Student: Which surface does the binder cover? The target is 50S ribosomal protein L7ae from Eubacteriales, and the design is a 94-residue minibinder.

Target sequence: MLSIATKAGKTVTGEFSTEKAVKEGKAYLVIVADDASDNTKKKFQNMCDYYHVAIRFFADKNSLGNACGKEFRANLAVIDEGLAKAVVKQIDCLNNLEV

Starting binder: SLSLKEMAEQLEKLQKIIEEVGKSGKMTAEQGKEIARYIATLAKNLKMKPLFLPSEEEIEKMVKNEEAAREMFFEFTLIAYAIKKKIEKKIANQ

Folding the sequences together gives this model.
Amino acid sequence: MLSIATKAGKTVTGEFSTEKAVKEGKAYLVIVADDASDNTKKKFQNMCDYYHVAIRFFADKNSLGNACGKEFRANLAVIDEGLAKAVVKQIDCLNNLEV
Amino acid sequence: SLSLKEMAEQLEKLQKIIEEVGKSGKMTAEQGKEIARYIATLAKNLKMKPLFLPSEEEIEKMVKNEEAAREMFFEFTLIAYAIKKKIEKKIANQ
């Protein structure tokens, strides 16, 4: 039973791994750092639109790295549906704090 | 009420704890409570809308489950980023 040993992360990071997760239907949310290049943002927006995956532009490379226990990450995919829903709710709440 | 300088100092302390947790890969109950206290203080002084923060009692329970602790820490880092942006904006407008 290898599945228990491989359940550690609910996210994948890196452009290739994030793309793979989206295309394989495993990603429930993609977060792209606000300080990622415009080309990177457009790429992931178009891809997530095509595959019907939620996408948010939020945080910076340092913050995303810290959240995943890694150094600087421009993007990540959340591959757990429950976590993805909670994170989307939080990001949207934070983005809509301006009243 | 905190001055903008005092808020920046509080933010720096918050960021150091988050960095420590990120490097170790593990958040203790005390670190989680400390992060939540800094967030609550800064959010109040920035007049942010109410946040969904766990109580200190809930944090004690949640850190005993490694997966719950990781999820809680992930959300803490996002909130800390939003706070950082608001403080940076206020400093720039000074």

Tutor: It covers a largely hydrophobic patch that includes the target's Phe58, Ala67, Val87 and Leu94, bordered by the charged Lys10, Asp34 and Asp60. The binder's helix 4 lies across it, helped by a loop. All the structures and binding effects we discuss are computed, not measured.

Student: What happens to the binder with E67A and T77D, both in helix 4?

Tutor: The pair is predicted to weaken binding. Originally, binder Glu67 forms a salt bridge with target Lys10, and binder Thr77 rests against target Ala67. The mutant cannot be placed reliably on the target. Losing the charge pair or putting a carboxylate beside a nonpolar surface could each be responsible. The start remains our working design.

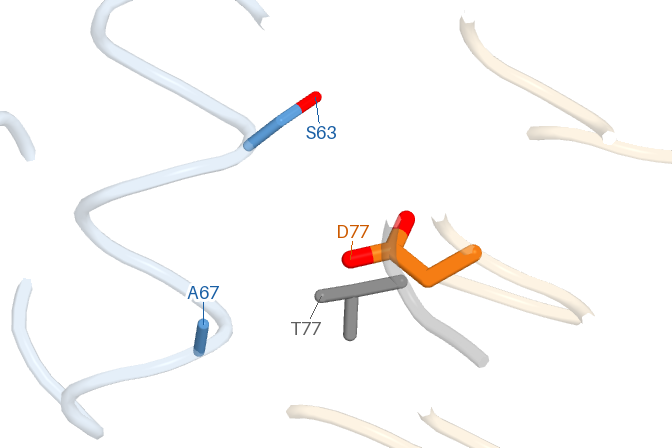
T77D near target Ser63 and Ala67, with the old side chain gray, the new one orange and target residues blue. Only one of the repeated predictions is pictured each time, with dashes for its possible hydrogen bonds; a bond that most other predictions lack is treated as absent in the text.

Student: And Y81F, further along that helix?

Tutor: It is predicted to be harmful, so Tyr81 stays. This tyrosine lies against target Phe58, Ala59, Asp60 and Ser63, and hydrogen-bonds to Asp34 and the Ala59 backbone. Phenylalanine lacks only the hydroxyl, yet the mutant has no trustworthy pose, suggesting that those bonds help anchor the helix.

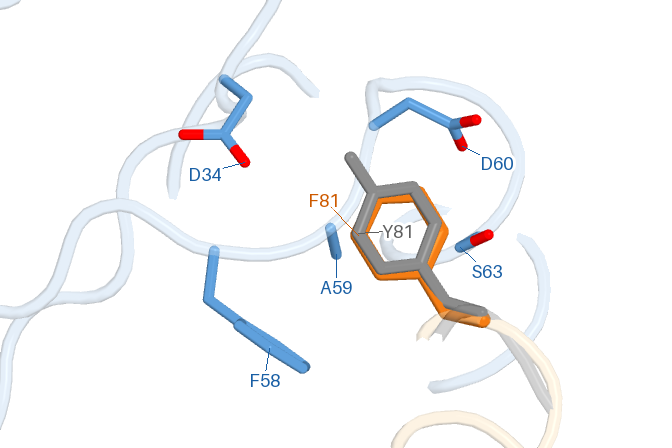
Y81F laid onto the earlier design's pose, with target Asp34, Phe58, Ala59, Asp60 and Ser63.

Student: What about its neighbour, A82G?

Tutor: This mutation is predicted to strengthen binding greatly, and it enters the working design. Alanine contacts target Leu94, whereas glycine only grazes target Phe58. Meanwhile, binder Leu51 in the loop settles against target Lys89 and Gln90, and its backbone hydrogen-bonds to Gln90. Glycine usually costs helix stability, but removing the methyl group may let the binder seat more closely.

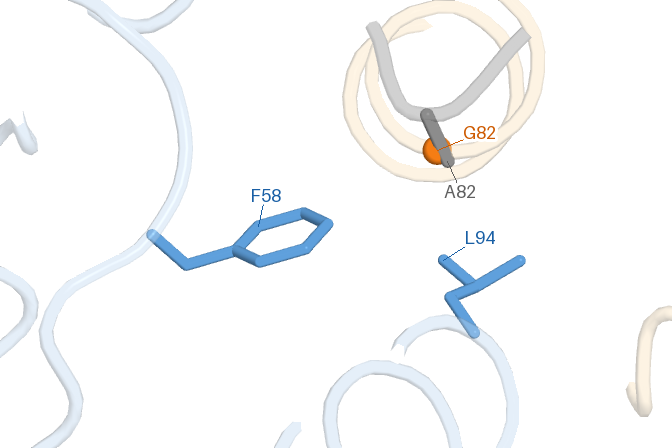
A82G with target Phe58 and Leu94.

Student: How does A69S, early in helix 4, compare with that?

Tutor: It is predicted to weaken binding sharply and is dropped. Neither side chain has a lasting contact with the target. Binder Leu51 loses its new contacts, although binder Lys85 gains a salt bridge to target Asp34. The contacts don't explain how serine causes this.

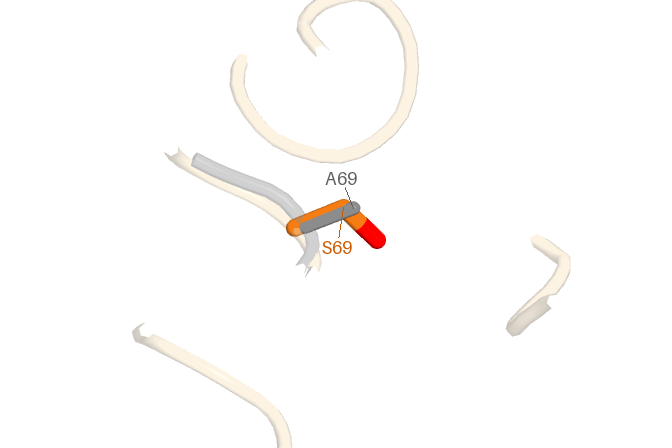
A69S, with no target residue close enough to draw.

Student: What does E75M do in the same helix?

Tutor: It is predicted to be helpful, and the working design takes it up. Glutamate only brushes target Ala86, Val87 and Gln90, while methionine packs against them. A flexible, nonpolar side chain probably suits the alanine and valine better than a charge that prefers water.

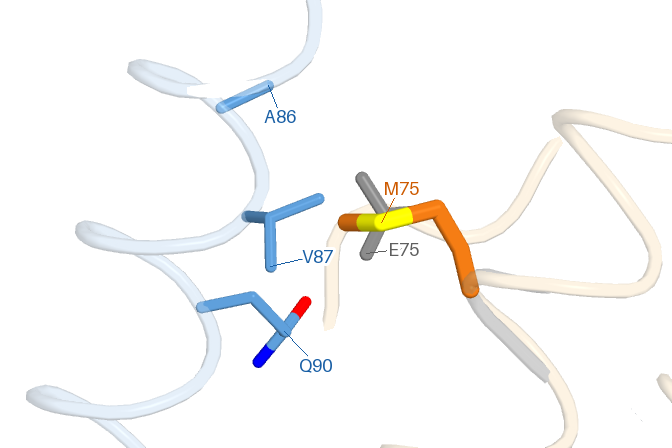
E75M with target Ala86, Val87 and Gln90.

Student: And E19Q, over in helix 1?

Tutor: Predicted binding is essentially unchanged, so Glu19 stays. Glutamine turns a faint touch on target Asn62 and Asn66 into hydrogen bonds. These may simply replace bonds to water, with little net gain.

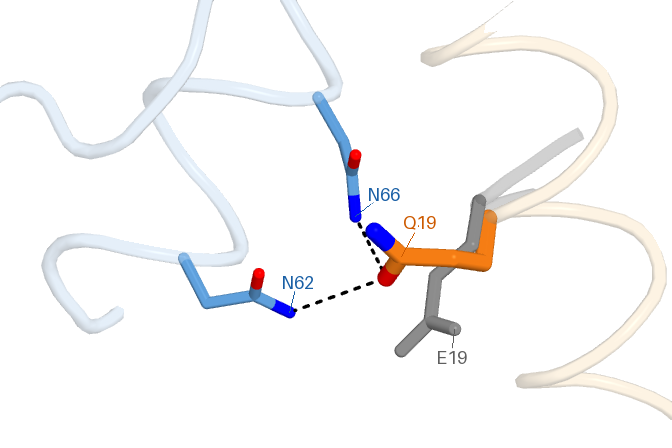
E19Q with target Asn62 and Asn66.

Student: Back in helix 4, what comes of T77F?

Tutor: It is predicted to be very harmful, and threonine is retained. Phenylalanine reaches beyond target Ala67 to Ser63 and Leu64, and the binder shifts. Binder Tyr81 trades its hydrogen bond to target Asp34 for one to Asp60, against which it no longer packs. Binder Ile18 leaves target Asn66, while binder Leu78 gains target Val87 and Gln90. The ring seems too large to fit without displacing other interactions.

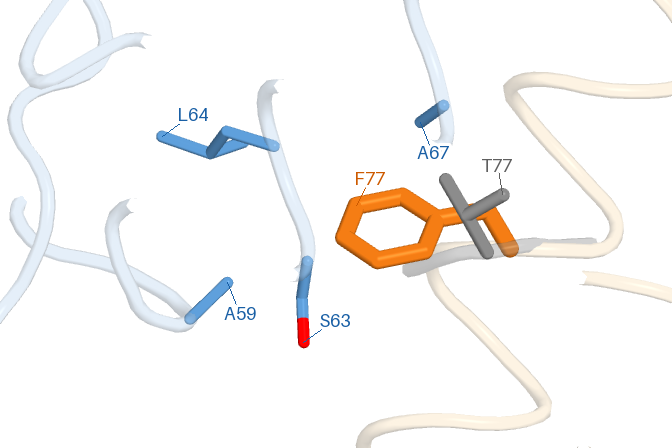
T77F with target Ala59, Ser63, Leu64 and Ala67.

Student: What about P50I in the loop?

Tutor: This one is predicted to strengthen binding and is carried forward. Proline makes no consistent contact, and isoleucine lightly touches target Gln90 and Leu94. So little contact is a thin explanation; freeing the backbone from proline's ring may also matter.

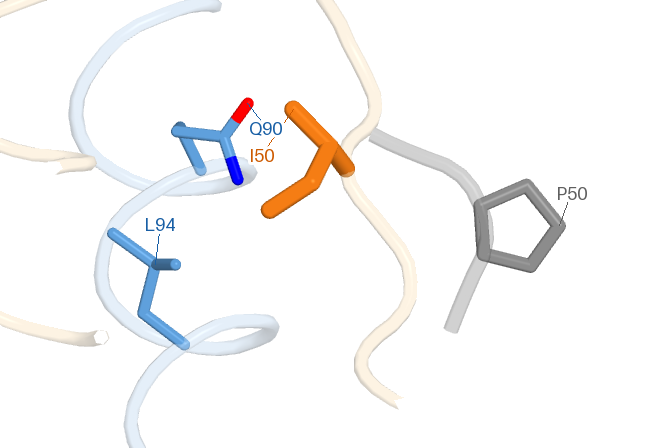
P50I with target Gln90 and Leu94, the old binder laid onto the new pose.

Student: And E66D, near the start of helix 4?

Tutor: It is predicted to be harmless, but offers no gain and is not kept. The charge is conserved, and neither side chain holds on to the target.

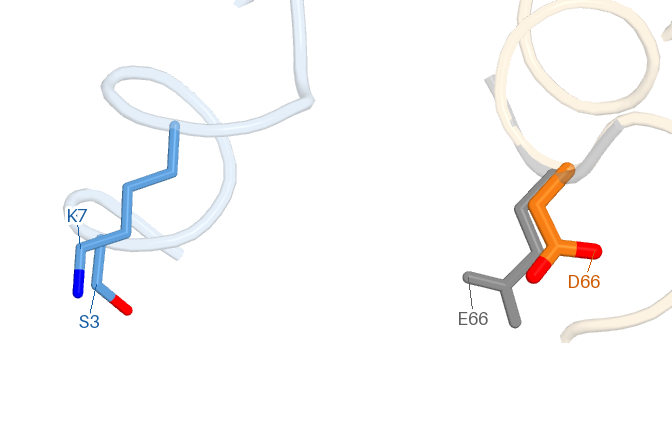
E66D with target Ser3 and Lys7.

Student: How do I79F and K85E fare together in that helix?

Tutor: They are predicted to weaken binding severely, so both are discarded. Binder residue 79 contacts target Gln90 either way, and residue 85 has no stable partner in either design. However, binder Met75 loses target Ala86, and binder Tyr81 loses its bond to target Asp34, though binder Leu78 gains target Val87. The larger ring could disturb packing, or glutamate could repel the target's acidic edge. This mutant cannot separate the two.

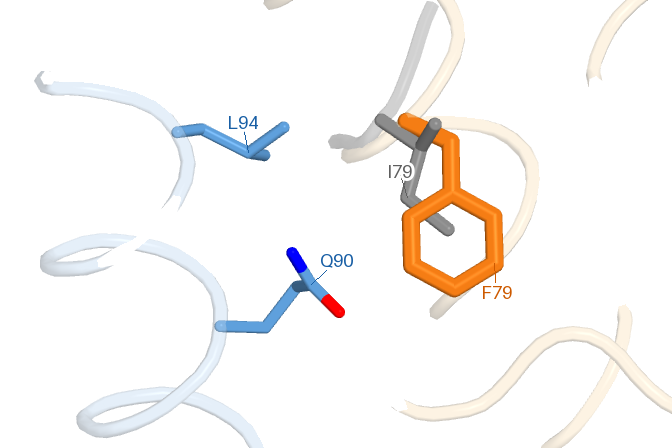
I79F with target Gln90 and Leu94.

Student: What about F74M, also in helix 4?

Tutor: The swap is predicted to be harmless, without improving on the working design, which stands. Phenylalanine contacts target Thr11, Ala67, Leu76 and Val87. Methionine contacts target Ala67 and Leu83, and binder Glu71 also picks up Leu83. Apparently this site does not require an aromatic ring.

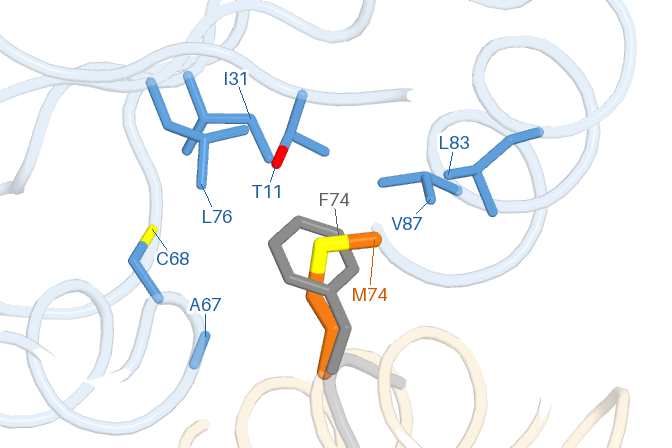
F74M among target residues including Thr11, Ala67, Leu76, Leu83 and Val87.

Student: And F74L combined with M62R in helix 3?

Tutor: The combination is predicted to be helpful, and both join the working design. Neither methionine nor arginine at binder position 62 steadily engages the target. Leucine replaces phenylalanine's firmer packing with light touches on target Thr11, Ala67, Leu83 and Val87. Binder Leu78 gains target Ile31 and Val87, and binder Glu71 gains target Leu83, while binder Phe52 loses target Gln90. A smaller residue might let its neighbours settle in, but neither mutation can be credited alone.

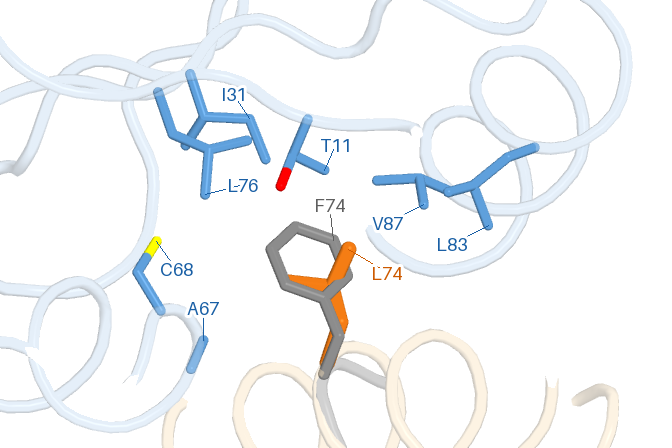
F74L among target residues including Thr11, Ile31, Ala67, Leu83 and Val87.

Student: What does G82F do in helix 4?

Tutor: It is predicted to weaken binding greatly, so glycine remains. Where glycine just skims target Phe58, the ring presses on Phe58, Leu94, Asn95 and Glu98. Binder Phe52 regains target Gln90, but binder Leu78 loses target Ile31. Bulk here probably props the helix away from the surface, consistent with glycine also outdoing alanine.

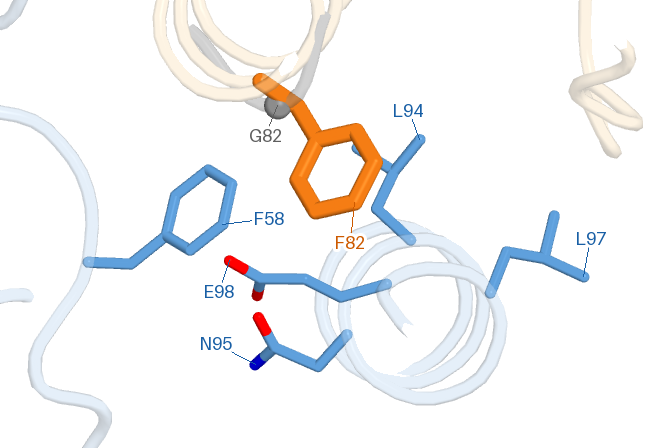
G82F with target Phe58, Leu94, Asn95, Leu97 and Glu98.

Student: And K90I, toward that helix's C-terminus?

Tutor: It is predicted to be neutral and is left out. Neither residue keeps contact with the target, and binder Leu78 loses target Val87 at no evident cost.

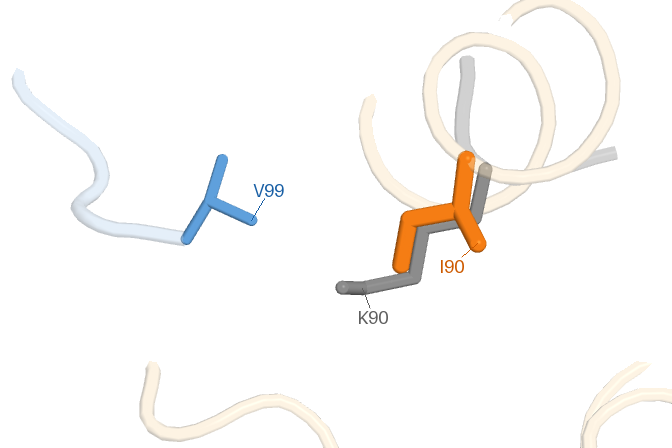
K90I with target Val99.

Student: What if L51S in the loop accompanies G82F?

Tutor: That mutant is predicted to be very harmful, and neither mutation is adopted. Binder Leu51 lies against target Lys89, Gln90 and Cys93, with its backbone bonded to Gln90. Serine loses that bond and scarcely reaches Gln90 and Cys93. Binder Phe82 now meets target Ile91 and Leu94 in place of glycine's light touch on Phe58. Packing is also lost between binder Glu67 and target Lys10, and between binder Leu78 and target Ile31. Since G82F alone fares so poorly, serine's share is uncertain.

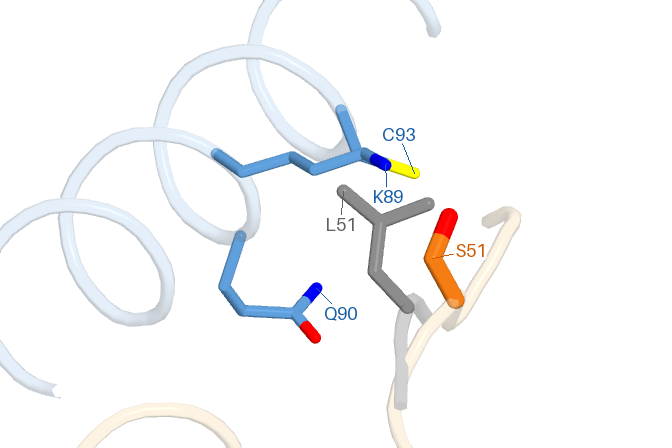
L51S with target Lys89, Gln90 and Cys93.

Student: How about K49R in the same loop?

Tutor: Binding is predicted to stay about the same, so lysine remains. Both long, positive side chains lean on target Cys93. The backbone of binder Phe52 gains a hydrogen bond to target Gln90, and binder Leu78 exchanges target Val87 for Ile91, with no apparent net benefit.

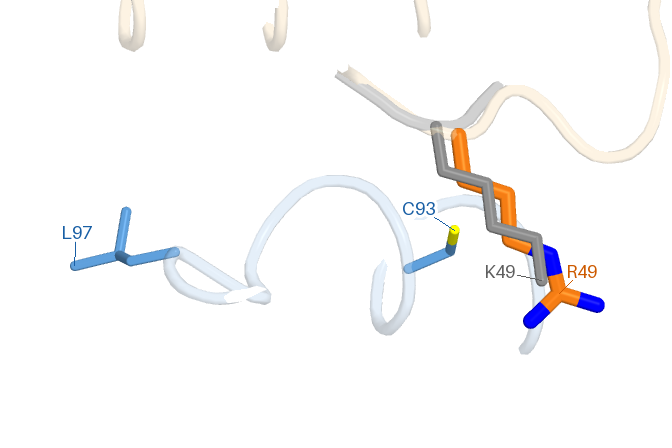
K49R with target Cys93 and Leu97.

Student: Where does that leave the working design?

Tutor: It is the best overall, carrying P50I, M62R, F74L, E75M and A82G. Together they are predicted to strengthen binding greatly over the start, with a confidently modelled interface.

Final binder: SLSLKEMAEQLEKLQKIIEEVGKSGKMTAEQGKEIARYIATLAKNLKMKILFLPSEEEIEKRVKNEEAAREMFLMFTLIAYGIKKKIEKKIANQ

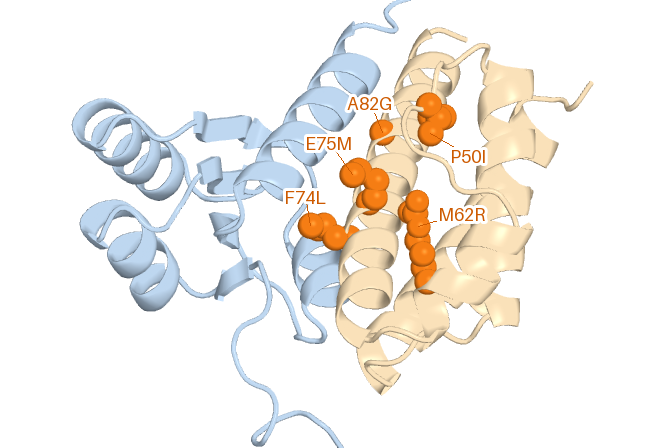
The final complex, with the target pale blue, the binder pale orange and side chains that differ from the start as orange spheres.

Student: So what does this target want from a binder?

Tutor: The predictions favor a closely seated helix with a nonpolar face. Binder Met75 covers target Ala86, Val87 and Gln90, binder Leu78 reaches target Ile31, Phe58 and Val87, and binder Ile79 meets target Gln90. Binder position 74 accepts several hydrophobic side chains, while position 82 does best with glycine.

Around that face, they favor matched polar groups: the hydroxyl of binder Tyr81 for target Asp34, binder Glu71 for target Lys10, and binder Lys84 for target Asp60, though those salt bridges are not tested by mutation. In the binder's loop, they favor isoleucine over proline at 50, with Leu51 and Phe52 lying along the target helix that carries Lys89.

They argue against bulky rings at binder positions 77 and 82, removal of the Tyr81 hydroxyl, serine at 69, and the pairs E67A with T77D and I79F with K85E. An added contact appears worthwhile only if the rest of the interface stays well seated.